# Exploring a minibinder's interface with a plasmid stabilization protein

Our target is a plasmid stabilization protein from Gammaproteobacteria.

Target sequence: MSASYFISPIAEQDIDEAITYLAKENPKAAHDFVDALYDSFEKLADNPMLGHSREDLTKHAVRFWTFKWHYLIIYKLSKPIEIVRVLSGYRDIANTL

Starting binder: MIVLGIRRLKVGDRTLYLAEYRDPKGRRRARLFEVPERWQDVETEEEKEALREELLRRLEAEQ

Predicted complex (target, then binder):
């Protein structure tokens, strides 16, 4: 059985904004971001427990995974998992949810 | 290899396409493409299909 995942419409917007921002300054960074992001999606789909919960930050049943030092994938443990947000780690996560 | 979807991204005066695809191992991947001027403003379904075919060719050539 192959693992799969769903990307929510809001997460798609997050991804597009990140690409646009990175590509303005450094096209290679945008390409590297896309590669790392989709590698992370596959990794989380294969092993959804790799991220961690933060019930102290949010009551929503979501998990958190960091890649490339400061990007944050927020996802639900549904089957298939649902990618809810993709954010820069410099944002206040509690207020973004 | 199968193209799952294509999204257009405007970056200043440039147009990029984010192509999502399934690789031969079955994994869902994505690739950014910067396109020639003739594909910067595709609108019709015929133009979109031609773009999909061109991006598929580029993805296959990179393997």
């Amino acid at each position: 059985m192959s693992a799969s995942y769903f990307i929510s419409p809001i997460a798609e917007q997050d991804i597009d904004e990140a690409i646009t921002y990175l590509a303005k300054e450094n096209p290679k960074a945008a390409h590297d971001f896309v590669d790392a992001l989709y590698d992370s999606f596959e990794k989380l789909a294969d092993n959804p427990m790799l991220g961690h919960s933060r019930e102290d930050l949010t009551k929503h049943a979501v998990r958190f995974w960091t890649f490339k030092w400061h990007y944050l994938i927020i996802y639900k443990l549904s089957k298939p998992i649902e990618i809810v947000r993709v954010l820069s780690g410099y944002r206040d996560i509690a207020n973004t949810l | 290899m199968i193209v799952l979807g294509i999204r257009r991204l405007k970056v200043g005066d440039r147009t990029l396409y984010l192509a999502e695809y399934r690789d031969p191992k079955g994994r869902r991947r994505a690739r950014l493409f910067e396109v020639p001027e003739r594909w910067q403003d595709v609108e019709t379904e015929e133009e979109k299909e031609a773009l999909r075919e061109e991006l598929l060719r580029r993805l296959e050539a990179e393997q």

Every structure and outcome here is a computed prediction about the interface, not a measurement.

## Round 1

We begin with R14→A and R27→N in the binder, and predicted binding hardly changes. Alanine gives up R14's hydrogen bond to the backbone of target A23. Where R27 rests against target E42, asparagine only grazes that residue and target S2. Neither arginine seems essential, but with nothing gained, the starting design remains our parent, the best so far.

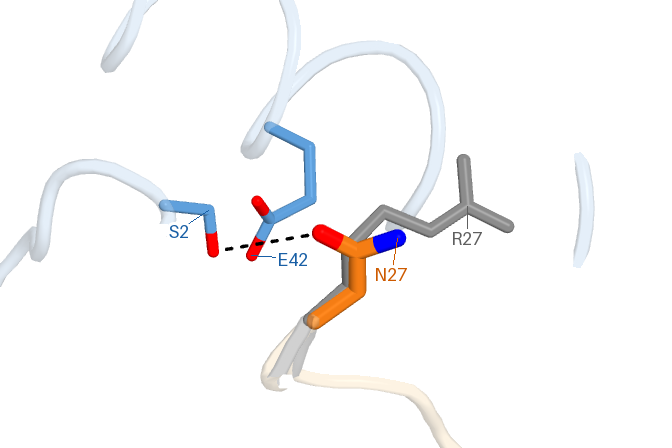
R27→N near target S2 and E42, with the old side chain gray, the new one orange and target residues blue. The close-ups each come from a single predicted structure, whose polar contacts are dashed; only those that persist from model to model count as bonds in the text.

## Round 2

Next come K10→Y and L32→I, which leave the modelled interaction about as strong as before. Position 10 only skims target T20 with either side chain. Isoleucine covers the same largely nonpolar patch as leucine, target I19, A30, H31 and V34, so a similar size and greasiness may be enough. We keep the parent.

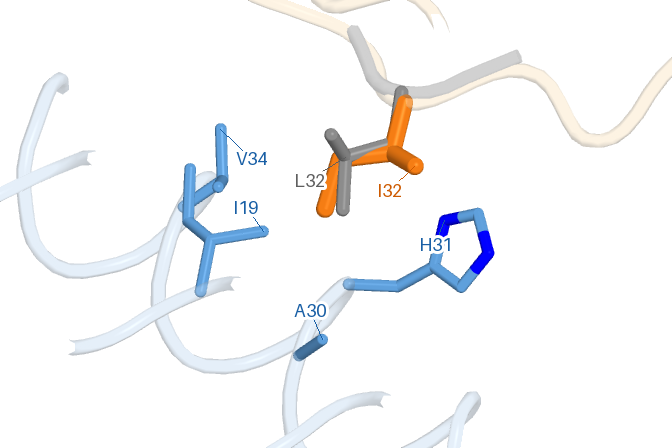
L32→I beside target I19, A30, H31 and V34.

## Round 3

Pairing R7→K with L32→Y is predicted to diminish binding. Arginine's broad charged tip forms salt bridges with target E12 and D16, whereas lysine reaches only D16. Tyrosine gains a hydrogen bond to the backbone of target P27 but leaves the hydrophobic target residues I19 and V34. Either loss could be responsible, and neither substitution is kept.

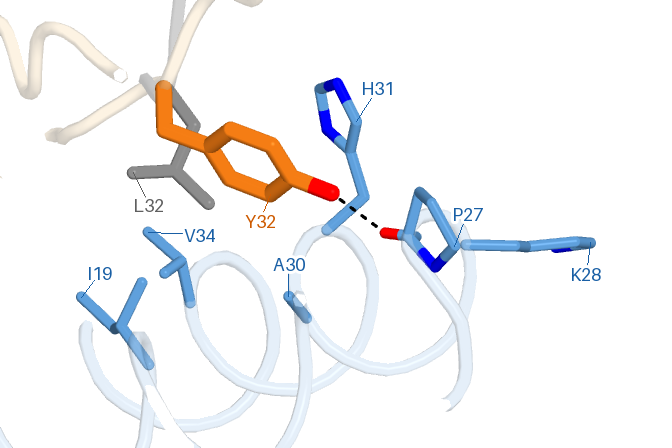
L32→Y among target I19, P27, A30, H31 and V34.

## Round 4

With E20→F and A30→L, the modelled interaction gets much weaker. In the parent, both binder residues lie against target Y38, and E20 also hydrogen-bonds to it. Two bulky replacements may crowd that spot, but this variant cannot be placed reliably on the target, so we have no new contacts to interpret. The parent stays.

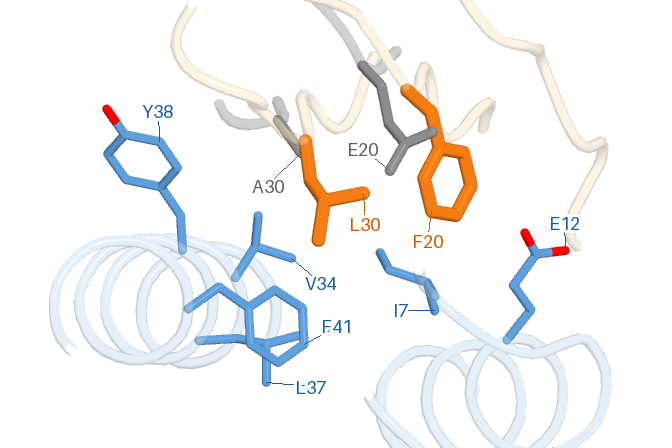
E20→F and A30→L with target I7, E12, V34, L37, Y38 and F41.

## Round 5

The combination of R29→K and A30→V is computed to be unfavorable, and we leave it behind. Lysine preserves the salt bridge to target D39, and valine still touches target Y38. But look at the neighbors: binder E20 loses its hydrogen bond and packing with that tyrosine, and binder R28 loses its backbone hydrogen bond to target E42. Perhaps the branched valine wedges the surfaces apart.

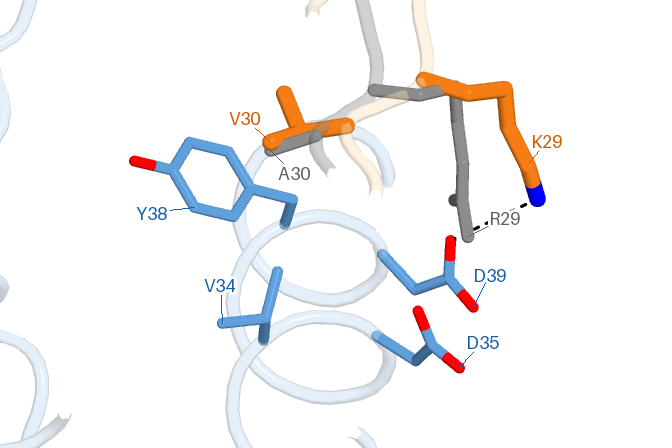
R29→K and A30→V near target V34, D35, Y38 and D39.

## Round 6

Now we try R28→Q and A30→G, and the modelled interaction gets stronger. Both sit on the binder's third strand. Arginine's packing involves target Y5, while glutamine spreads across target A3, S4 and Y5, adding backbone hydrogen bonds along that stretch.

Glycine removes the methyl group that lay against target Y38, and binder R29 now meets that ring, although binder L18 leaves target I19. Removing the side chain may let the strand settle closer, but we cannot divide the credit between the substitutions. This design becomes the parent.

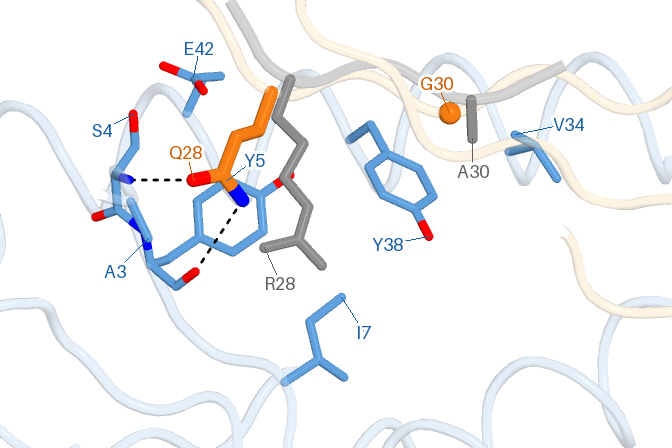
R28→Q and A30→G with target A3, S4, Y5, V34, Y38 and E42.

## Round 7

Combining E20→H with the reversal Q28→R is predicted to destabilize the complex. Histidine still leans on target Y38 but lacks glutamate's hydrogen bond to it. Arginine holds on to target Y5 while giving up target A3 and S4. Both losses plausibly matter, so we retain binder E20 and Q28.

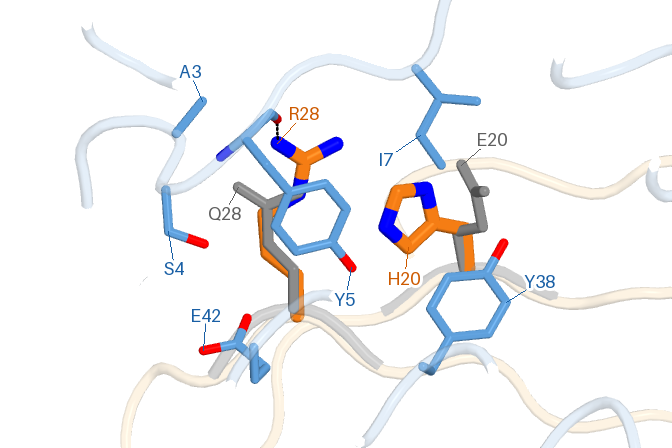
E20→H and Q28→R near target A3, S4, Y5, Y38 and E42.

## Round 8

D41→N in a binder loop and L51→I in its helix are together predicted to boost binding. Neither position makes lasting contact with the target, before or after. Elsewhere, binder R7 loses its salt bridge to target E12, and binder R29 comes off target Y38, so the contacts do not explain the gain. Both substitutions join the parent.

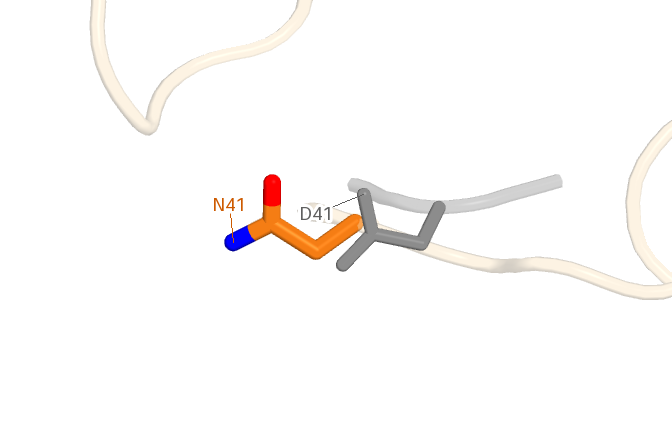
D41→N, with the old binder overlaid on the new pose and no target residue close enough to draw.

## Round 9

G5→S and L16→M are computed to be roughly neutral. Position 5, on the first strand, has no stable target contact either way. On the second strand, methionine trades leucine's glancing contact with target I19 and A23 for an equally light one with target A23 and H31. Binder L18 returns to target I19 without evident benefit, and the parent stands.

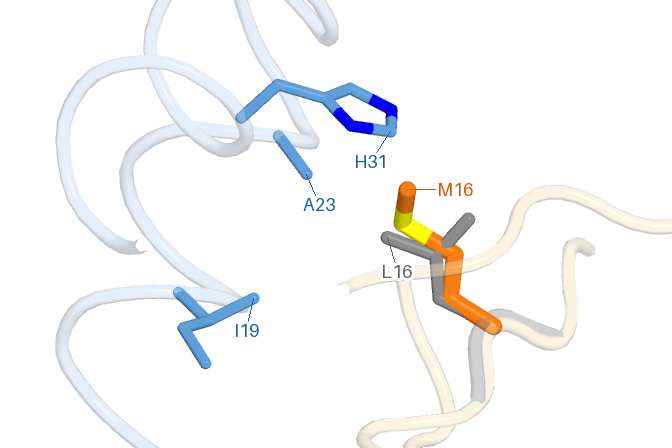
L16→M beside target I19, A23 and H31.

## Round 10

When we make V11→L and L32→V, the modelled interaction gets weaker. Leucine at 11 keeps valine's partners, target T20, A23 and K24. Valine at 32 gains a backbone hydrogen bond to target H31 but no longer covers target A30. The shorter side chain may fill this patch less well, though the added bulk at 11 could also contribute. We keep neither.

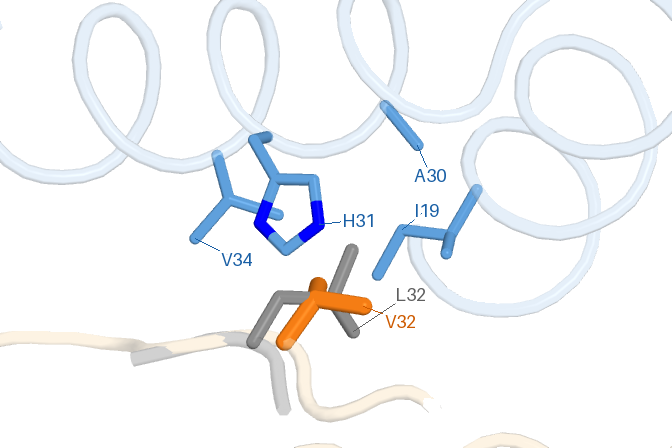
L32→V with target I19, A30, H31 and V34.

## Round 11

R31→K on the third strand, with E46→A in the helix, is computed to be unfavorable. Arginine brushes target H31 and V34, lysine brushes only V34, and position 46 has no lasting target contact. Such faint differences offer little explanation. The parent is unchanged.

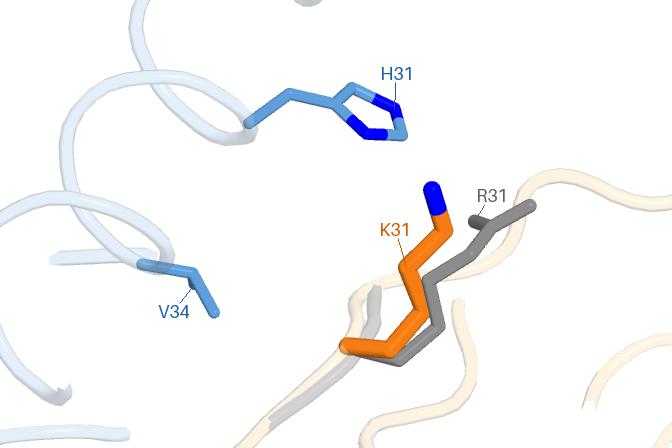
R31→K near target H31 and V34.

## Round 12

With G5→S and R14→Q, predicted binding stays about level. Serine again finds no steady partner on the target, and glutamine drops the hydrogen bond to the backbone of target A23. As in round 1, that bond looks dispensable, although a new contact between binder R22 and target M1 might compensate. We continue with the same parent.

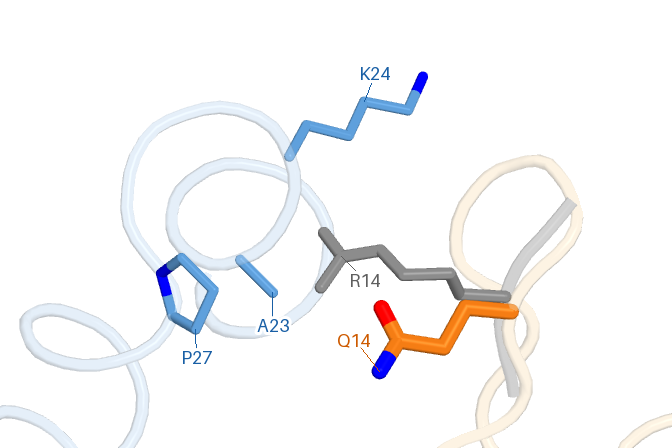
R14→Q near target A23, K24 and P27.

## Round 13

Here R31→K is paired with W39→F, and the pair is predicted to diminish binding. Lysine lightly touches target V34 and D35, while loop position 39 engages the target in neither form. Binder R7 regains its salt bridge to target E12 but loses packing against target D16. No clear cause emerges, and we discard the pair.

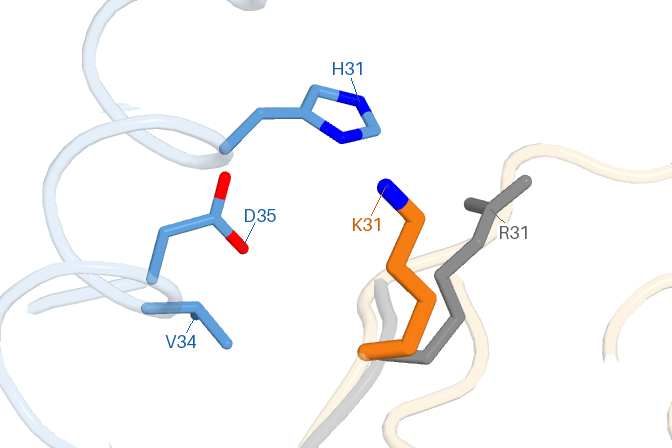
R31→K beside target H31, V34 and D35.

## Round 14

R31→K together with E43→K is predicted to destabilize the complex, so the parent stays. Lysine at 31 only grazes target V34, and the charge reversal in the loop creates no steady contact. Since R31→K has now fared poorly with three different partners, it is the natural suspect. Still, it has not been tested alone, and its contacts do not tell us why arginine would be preferred.

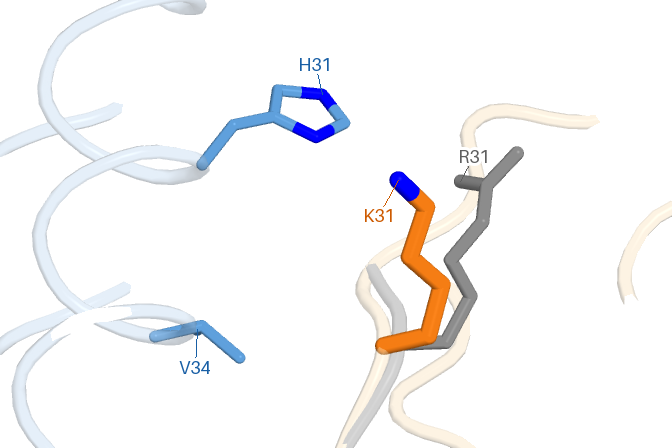
R31→K with target H31 and V34.

## Round 15

After L9→V and E20→R, the modelled interaction gets weaker. Valine maintains leucine's contacts with target D16 and I19. Binder E20 sits near another negative charge, target E12, and arginine turns that pairing into a salt bridge. However, it surrenders both the hydrogen bond and the packing with target Y38. Those may be worth more than the charge match, though the smaller valine could share the blame. Neither goes forward.

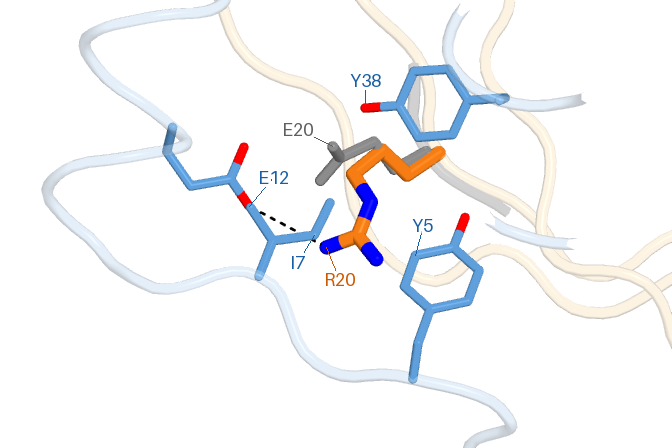
E20→R among target Y5, I7, E12 and Y38.

## Round 16

Two charge reversals, R27→D and E34→R, are computed to be highly unfavorable. Aspartate loses arginine's contact with target E42, possibly through repulsion. Position 34, which had skimmed target P27, now forms a salt bridge with target D16, and the binder shifts its pose. Binder R7 loses its packing against that aspartate, and binder Q28 loses a hydrogen bond to the backbone of target Y5. The new salt bridge seems a poor trade, and we keep the parent.

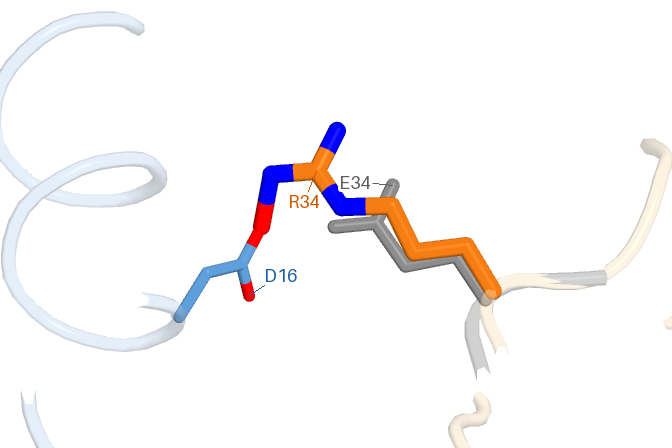
E34→R near target D16, with the old binder overlaid on the new pose.

## Round 17

E20→L with E34→M is predicted to diminish binding. Methionine settles against target P27, which glutamate only brushed. Leucine removes the like charge near target E12 and still touches target Y38, but its side chain cannot hydrogen-bond. As with histidine and arginine at position 20, the missing bond is a plausible cost. We set both aside.

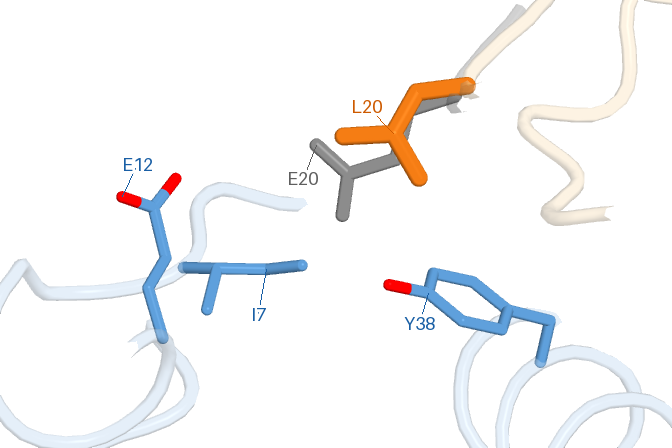
E20→L beside target I7, E12 and Y38.

## Round 18

Introducing Q28→Y and L55→F is predicted to destabilize the complex greatly. Tyrosine lies against target S2, A3 and Y5, but glutamine's packing with target S4 disappears, as do the backbone hydrogen bond to target E42 and part of the hydrogen bonding with target Y5. The ring may fit this polar network poorly. Position 55 has no steady target contact, though phenylalanine could disturb the binder's own packing. The parent remains.

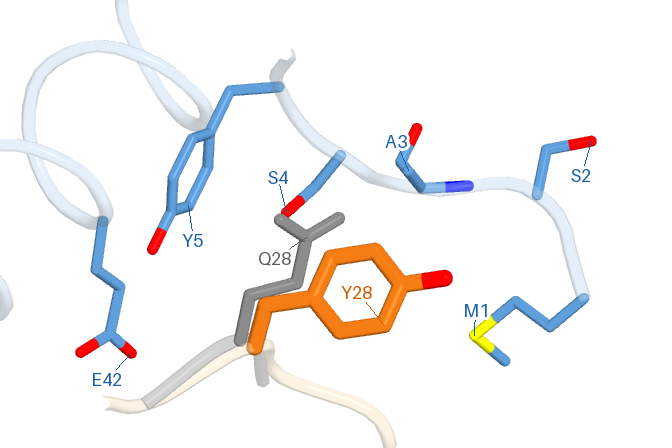
Q28→Y with target M1, S2, A3, S4, Y5 and E42.

## Round 19

With G30→A and L32→F, the modelled interaction gets far weaker. Alanine restores packing against target Y38, and phenylalanine touches the same target residues as leucine, while binder L18 moves from target V34 to target I19. Extra bulk at either site may keep the strand from seating closely, even with contacts preserved. Neither substitution is kept.

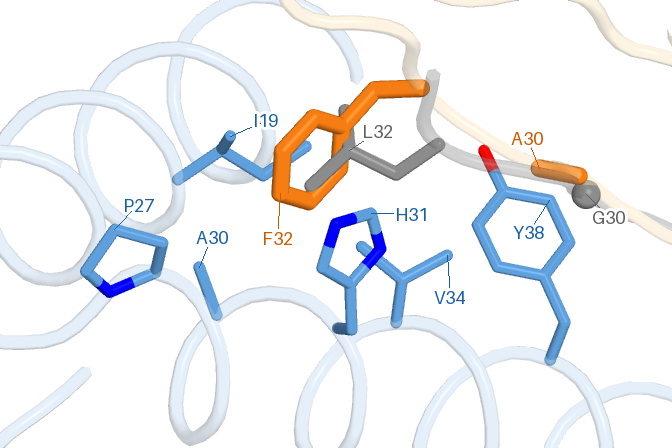
G30→A and L32→F among target I19, P27, A30, H31, V34 and Y38.

## What this target wants from a binder

Our best design is the parent from round 8, which carries R28→Q, A30→G, D41→N and L51→I. Its modelled interaction is far stronger than the starting design's, and its interface is predicted with confidence.

Final binder: MIVLGIRRLKVGDRTLYLAEYRDPKGRQRGRLFEVPERWQNVETEEEKEAIREELLRRLEAEQ

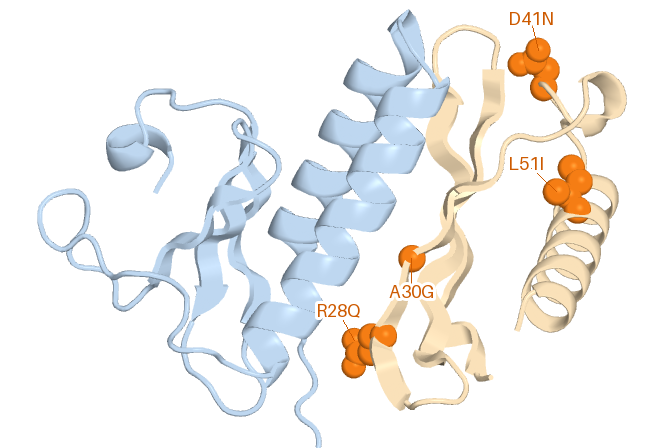
The whole final complex, with the target pale blue, the binder pale orange and side chains that differ from the start as orange spheres.

So what do we take away? Every round changes two residues, so preferences at single positions are inferences. The predictions favor a sheet that lays aliphatic side chains on the target's helices: binder L9 on target D16 and I19, binder V11 on target T20, A23 and K24, and binder L18 on target V34. For the patch formed by target I19, A30, H31 and V34, they favor leucine or isoleucine at binder position 32. Designs with valine or an aromatic ring there fare worse.

Around target Y38, the predictions favor glycine at binder position 30 and a hydrogen-bonding glutamate at 20, despite the nearby charge of target E12. Glutamine suits position 28, where it lies along target S4 and Y5 and its backbone bonds to target Y5 and E42. Binder R7 and R29 supply positive partners for target D16 and D39, respectively. The predictions also favor keeping binder R31 and the N41 and I51 pair, for reasons the contacts leave open, while binder R14 appears replaceable.

For predicted binding, then, avoid adding bulk at binder position 30, placing aromatic rings at 28 or 32, giving up the hydrogen bond to target Y38, or gaining a salt bridge at the expense of the established fit.